# Side-chain changes in a minibinder against a DUF3168 domain-containing protein

A tyrosine stood out in the modelled binding site of the target, a DUF3168 domain-containing protein, where two helices of a 64-residue minibinder met around it. All structures and binding outcomes described here were predicted by computation, and none was measured.

Target sequence: MRLIRDVPSTVLRMAVFKLLKEGQTIPIHGSVPKGAKLPYITLGAATFKPLSNKDLIIWDASLNVEVWAGEDGKKQVNETLNDICALISAYGCDMELPQYRINSTQIDLVEDFPEVSTGYHGTVTILFTIQNFNKKEV

Starting binder sequence: SFAEFLRDERHGLQFEVFLYFLARYAAAANGELTPEQRRRYARFLRRQARAILRNFRRWQRENQ

Here is the predicted structure of the unmutated complex.
Amino acid sequence: MRLIRDVPSTVLRMAVFKLLKEGQTIPIHGSVPKGAKLPYITLGAATFKPLSNKDLIIWDASLNVEVWAGEDGKKQVNETLNDICALISAYGCDMELPQYRINSTQIDLVEDFPEVSTGYHGTVTILFTIQNFNKKEV
Amino acid sequence: SFAEFLRDERHGLQFEVFLYFLARYAAAANGELTPEQRRRYARFLRRQARAILRNFRRWQRENQ
């Protein structure tokens, strides 16, 4: 079993946060402030599965990206989901992670639906293959 | 040629998405963005343009 300190959770989240903040106009929050105005994006659940082969340290990761809008926000959500998918598909493998590389990205699932508490909601599930270069290249 | 470079799926996708966001931010420049947002998005677009040019020059060397 690989060392748990090599889980790329923080570095992946920071890289995705930066890409979405810089590449599109809908605000993205790490912690949603009280009274935050809709629409906004948050980073949701993530999973990390270690896949090691020979001398390579590989992670199969998933990350949910959540879009929140008001009751009449279906168009906003769909446009934002499309922007997120475009940014990840075109530039996801170019994200800079300290001591890691994104070897591939894949859009796994895109959903949108009404949400009683906030009005309208969207979710993108993104799959990543992440290679750890720490210690191995030395 | 640049047209040949763009036939590669990844190079083509990156260029198409670059143009997509360039058009979106050009349209938003009519007062929808703060000066800070404009600088941030312009920096992002410039970085992507430089990456496309760097990848094209590398492709040219490999295909000569």

That tyrosine, Y91, lay in a helical stretch of the target that also carried D83, A86, L87, A90 and D94. Binder helix 2 ran along this stretch, while helix 3 reached from target Y91 to a helix end and loop at E22 to T25. Each trial altered the working design, meaning the best binder up to that point.

## Helix 2 and the neighbouring target loop

Trial 1 made the change R10F, replacing an arginine that formed a salt bridge with target D94. Computed binding went down sharply. The phenylalanine only grazed target S89 and A90, so a charge pair was probably lost with little packing in return.

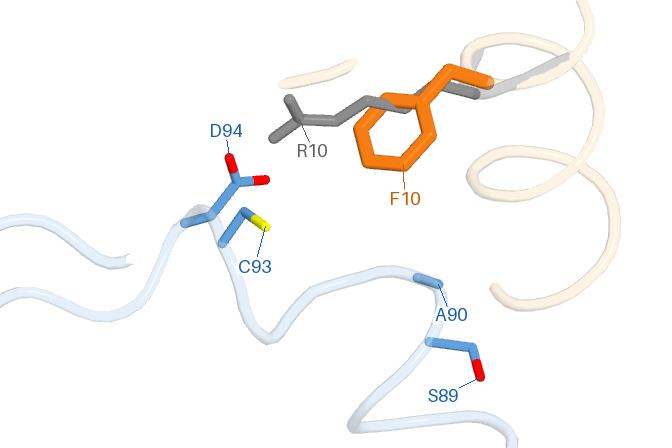
R10F near target S89, A90 and D94, with the old side chain in gray, the new one in orange and target residues in blue. These views use one predicted model apiece and draw its polar contacts as dashes; only those that persist from model to model count as bonds in the text.

Trial 2 introduced F21L, where the ring had rested against target D83, A86 and L87. The variant was predicted to bind more tightly and became the working design. Leucine kept only the L87 contact, but binder R24 gained a salt bridge with target E79. The smaller side chain may have let its neighbours settle more favourably.

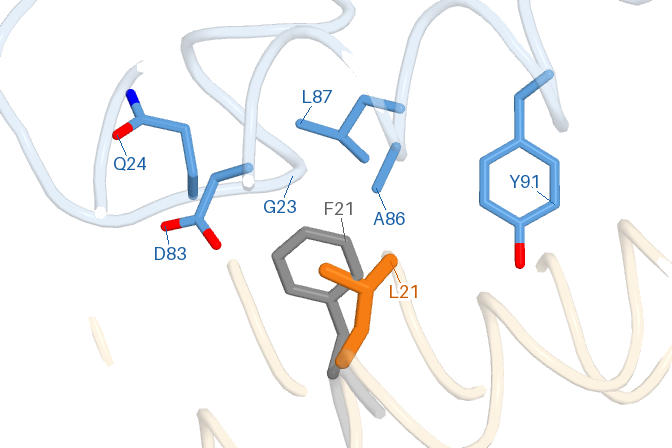
F21L beside target D83, A86 and L87.

In trial 3, A28L/Y41N replaced an alanine with no stable target contact and a tyrosine lying against target G23 and Q24. The pair outperformed the working design in silico and was carried forward. Binder L28 reached target T25, and N41 hydrogen-bonded to the backbone of target E22 and Q24. Added packing and an amide suited to exposed backbone could both have helped, but neither change was tested alone.

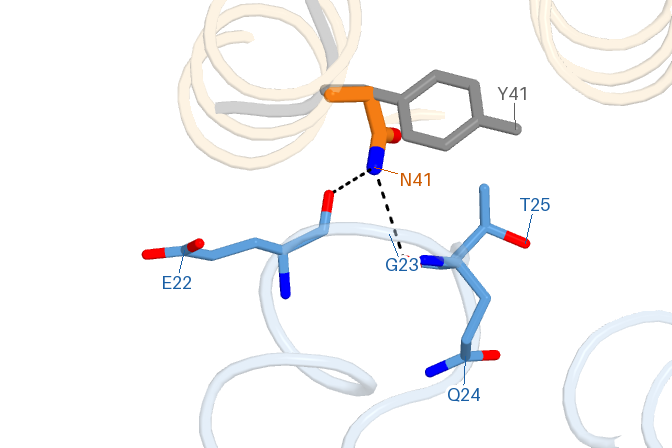
Y41N next to target E22, G23, Q24 and T25.

## The inner and outer faces of helix 2

Trial 4 combined R10H/L13E/L21E. Binder R10 had paired with target D94, L13 had covered target S89 and A90, and L21 had touched target L87. Predicted binding was much weaker, and the binder could not be placed reliably. Losing a salt bridge while bringing carboxylates onto a partly nonpolar, partly acidic surface was a plausible cause.

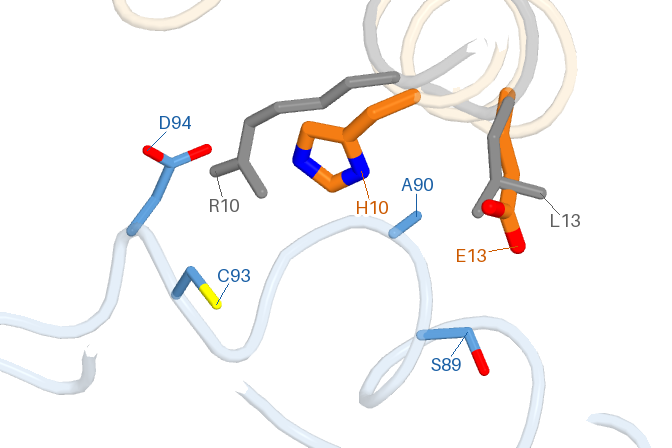
L13E and R10H near target S89, A90 and D94.

Trial 5 tested E16A at a position with no lasting target contact. Computed binding stayed about level, and the change was not kept. Alanine also made no stable contact, suggesting that this position contributed little to the interface.

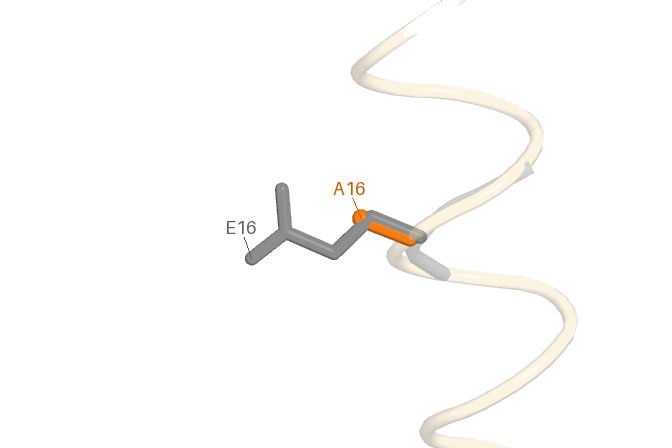
E16A, with no target residue near enough to draw.

Trial 6, L13P/L21Y, replaced the leucine on target S89 and A90 and the leucine on target L87. The variant underperformed by a wide margin in silico, and its position on the target was uncertain. Proline may have disrupted helix 2, or tyrosine may have crowded the interface.

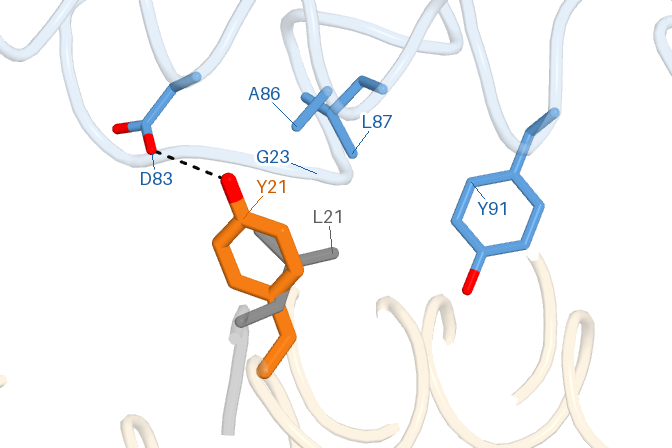
L21Y among target D83, A86, L87 and Y91.

In trial 7, E9P replaced a glutamate that did not steadily engage the target. The variant was predicted to bind about as tightly as the working design, which was retained. Proline added no contact and was apparently tolerated this early in helix 2.

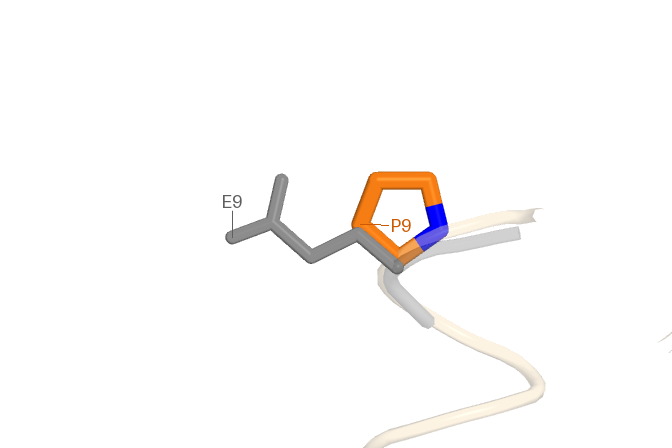
E9P, with no target residue within drawing range.

## Helix 3 and the surface around target Y91

Trial 8 applied Q37I/F44S. The glutamine had hydrogen-bonded to the backbone of target K21 and Q24, and the phenylalanine had nestled among target L19, E22, G23, L87 and Y91. Computed binding fell steeply, and no dependable bound arrangement emerged. Loss of the hydrogen bonds, the aromatic packing or both could have been responsible.

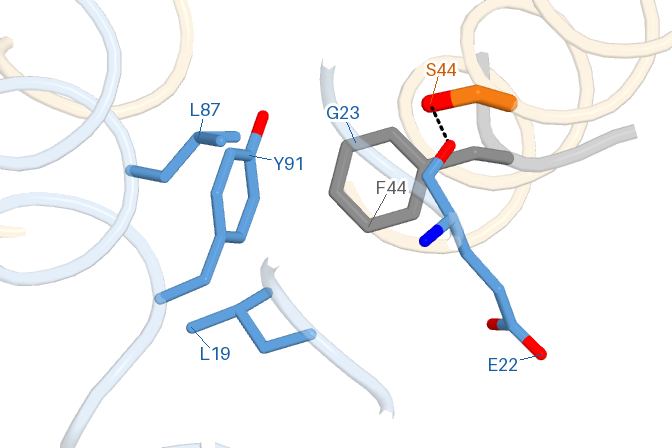
F44S among target L19, E22, G23, L87 and Y91.

Trial 9, Y25A/N41Y/F44H, altered the same phenylalanine, the asparagine bonded to the target backbone at E22 and Q24, and a tyrosine contacting target G23 and T25. The variant was predicted to bind far more weakly. Binder A25 made no stable contact, Y41 leaned on target T25, and H44 reached only target E22 and G23. Reduced nonpolar packing probably contributed, although no change was isolated.

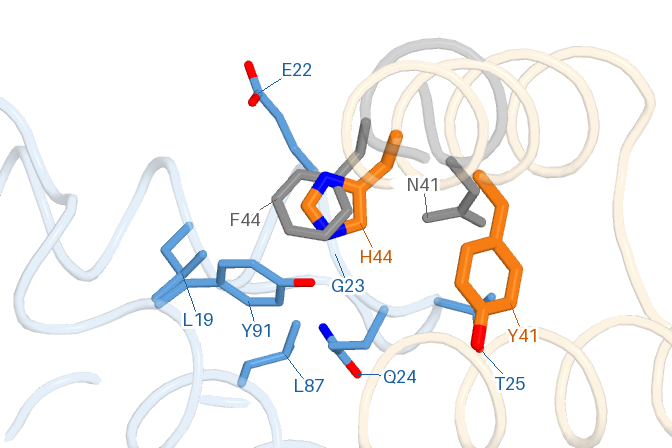
F44H and N41Y near target E22, G23, T25, L87 and Y91.

Trial 10 made Q14V/L21Y/Q48F. Binder Q14 had hydrogen-bonded to target D94 and the A90 backbone, while L21 and Q48 had touched target L87 and Y91, respectively. Computed binding went down greatly, with the binder's placement too uncertain to assign contacts. Valine's inability to form side-chain hydrogen bonds was one possible cause, and the bulk of the new rings another.

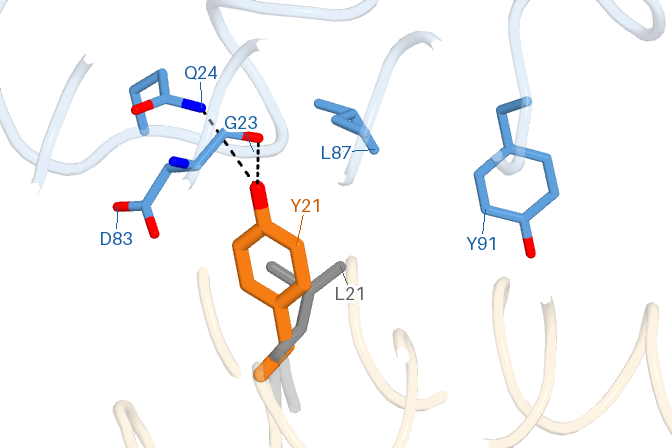
L21Y near target G23, D83, L87 and Y91.

In trial 11, Q14N shortened the glutamine that contacted target A90, Y91 and D94 by one methylene group. This variant underperformed heavily in silico. Asparagine made only glancing contact with those residues, which suggested that the amide needed the full reach of glutamine.

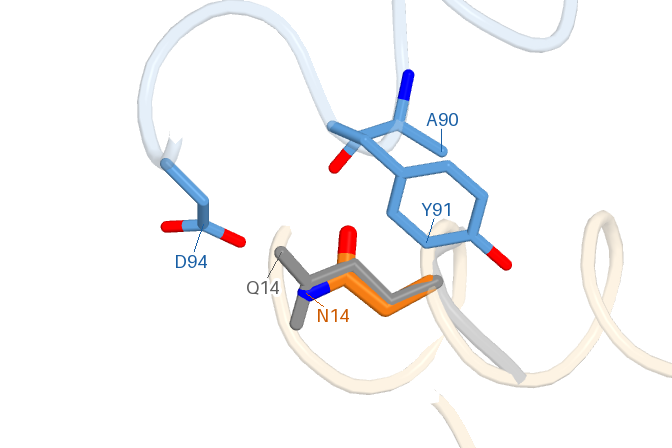
Q14N facing target A90, Y91 and D94.

Trial 12, N41R/R47K, replaced the asparagine bonded to the backbone of target E22 and Q24 and an arginine paired with the E22 carboxylate. Computed binding went down. Binder R41 found hydrogen bonds to the backbone of target G23 and Q24, but K47 held no stable contact and binder Y25 lost its hold on target G23 and T25. Those losses may have outweighed the gains.

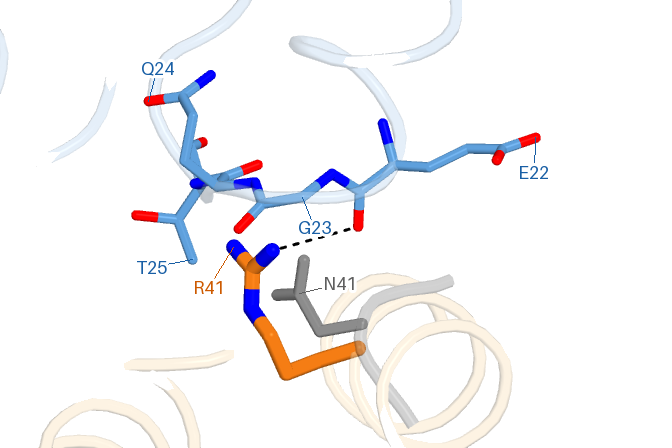
N41R alongside target E22, G23, Q24 and T25.

Trial 13 tested F44L alone, at the ring contacting target L19, E22, G23, L87 and Y91. Much weaker binding was predicted. Leucine touched only target G23 and Q24, and the binder shifted, losing contacts from its Q14, V17 and F18 to target Y91. The phenylalanine therefore seemed to bridge the two parts of the site and help position helix 2.

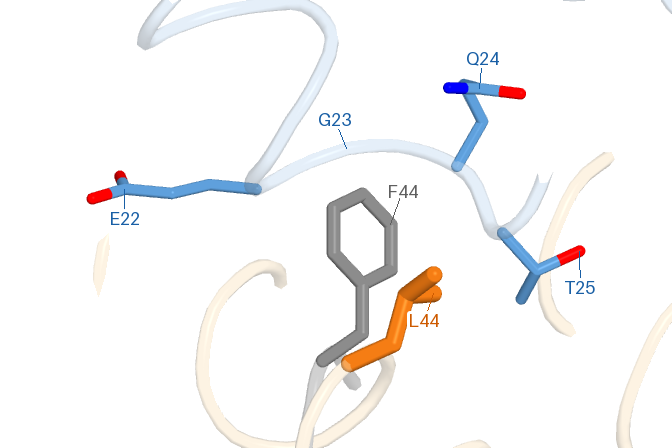
F44L near target E22, G23, Q24 and T25, with the old binder superimposed on the new pose.

In trial 14, N41I/F44Y removed the amide bonded to the target backbone and added a hydroxyl to the ring between target L19 and Y91. Computed binding dropped substantially. Binder I41 lay against target Q24 and T25, while Y44 kept target E22, G23 and L87 but lost L19 and Y91. The hydroxyl may have fitted poorly, although the missing hydrogen bonds could also explain the drop.

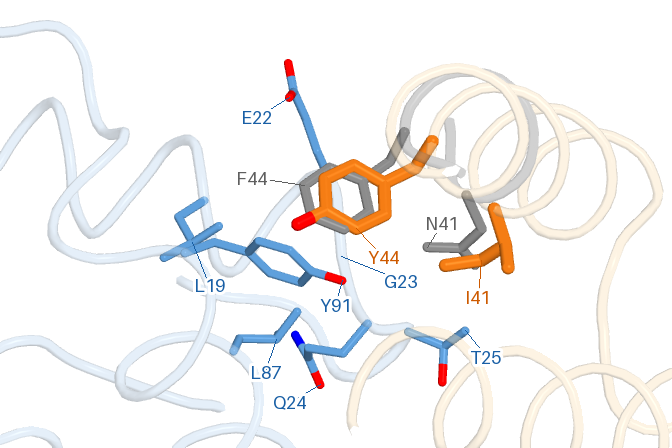
F44Y and N41I near target L19, E22 to T25, L87 and Y91.

## The acidic patch and adjoining target surface

Trial 15 introduced R24H at an arginine that formed salt bridges with target E79 and D83. The variant was predicted to bind much more weakly. Histidine scarcely reached D83 and, being shorter and mostly uncharged, was probably a poor partner for these carboxylates.

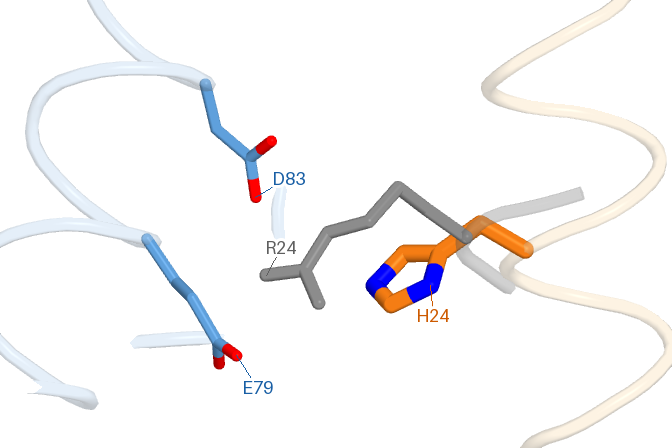
R24H opposite target E79 and D83.

Trial 16 combined L13I/L21F/N41P, changing the leucines on target S89, A90 and L87 and the asparagine bonded to the target backbone. It underperformed the working design in silico. Binder I13 preserved its packing and F21 regained target D83 and A86, but P41 only brushed target E22 and T25. Reversing F21L and losing the amide were both plausible costs.

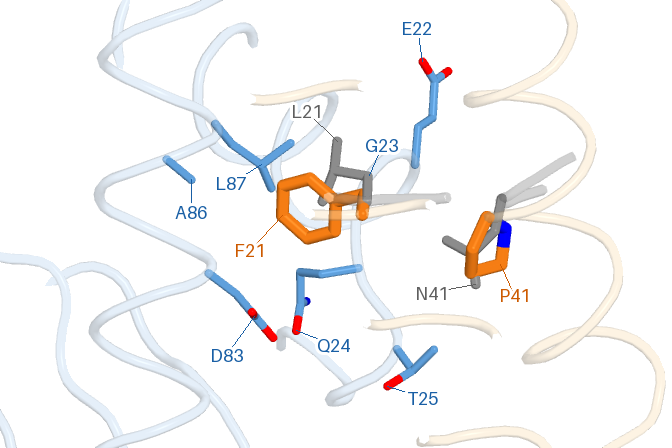
L21F and P41 from N41P near target E22, T25, D83, A86 and L87.

In trial 17, Y20R replaced a tyrosine that hydrogen-bonded to target D83 and lay across D83 and A86. Computed binding went down by a large margin. The arginine paired with D83 and touched target N82, but binder R24 lost its salt bridge to target E79, and binder Y25 lost contact with target G23. The neighbouring arginines may have competed for the same acidic patch.

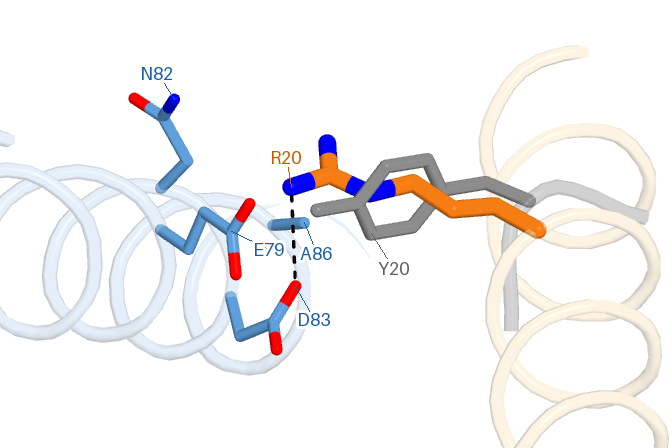
Y20R beside target E79, N82, D83 and A86.

Trial 18 made R39A/Q48R/F56Y in helix 3, where only Q48 of these residues had a stable contact, with target Y91. The variant was predicted to bind more tightly and became the working design. Binder R48 still lay against Y91, and neither A39 nor Y56 engaged the target. The contacts did not explain the gain, and no single change could be credited.

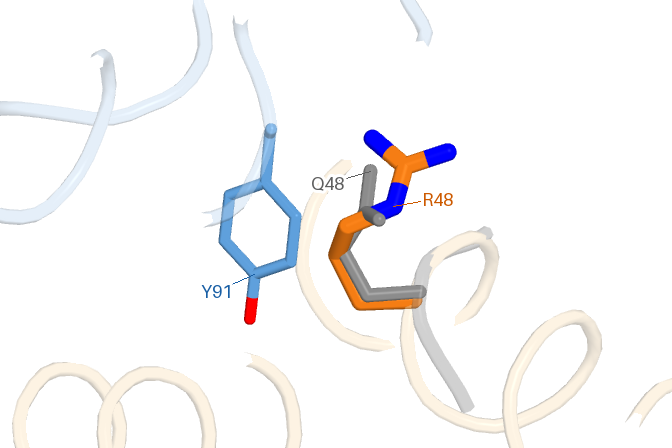
Q48R against target Y91.

## The interface as a whole

The best design carried F21L/A28L/R39A/Y41N/Q48R/F56Y. It far outperformed the starting binder in silico, and its interface was predicted with confidence.

Final binder sequence: SFAEFLRDERHGLQFEVFLYLLARYAALANGELTPEQRARNARFLRRRARAILRNYRRWQRENQ

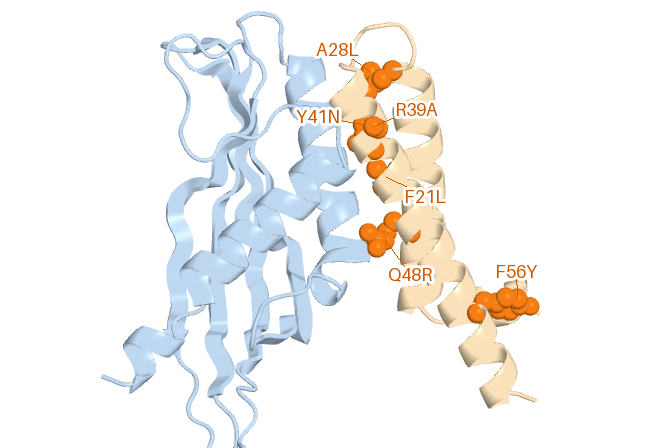
The final complex, with the target in pale blue, the binder in pale orange and side chains that differ from the start as orange spheres.

The predictions favoured a binder with a nonpolar centre and well-placed polar groups on either side. Single changes supported phenylalanine at binder position 44, spanning target L19, L87 and Y91, and leucine over phenylalanine at 21, against target L87. They also supported arginine at 10 and glutamine at 14 for target D94, tyrosine at 20 for target D83, and arginine at 24 for target E79 and D83.

Support was less direct for residues changed only in combination: binder L13 on target S89 and A90, binder Y25 and L28 on target T25, the amides of binder Q37 and N41 on the target backbone, and binder R47 and R48 beside target E22 and Y91. Binder V17 and the F18 backbone also contacted Y91, but those positions were never varied.

The predictions argued against shortening the polar side chains at binder positions 14 and 24, replacing F44, or trading R10 or Y20 for a different chemistry, even one that made a new salt bridge. More tentatively, they disfavoured acids at 13 and 21, tyrosine at 21, and proline at the contacting positions 13 and 41.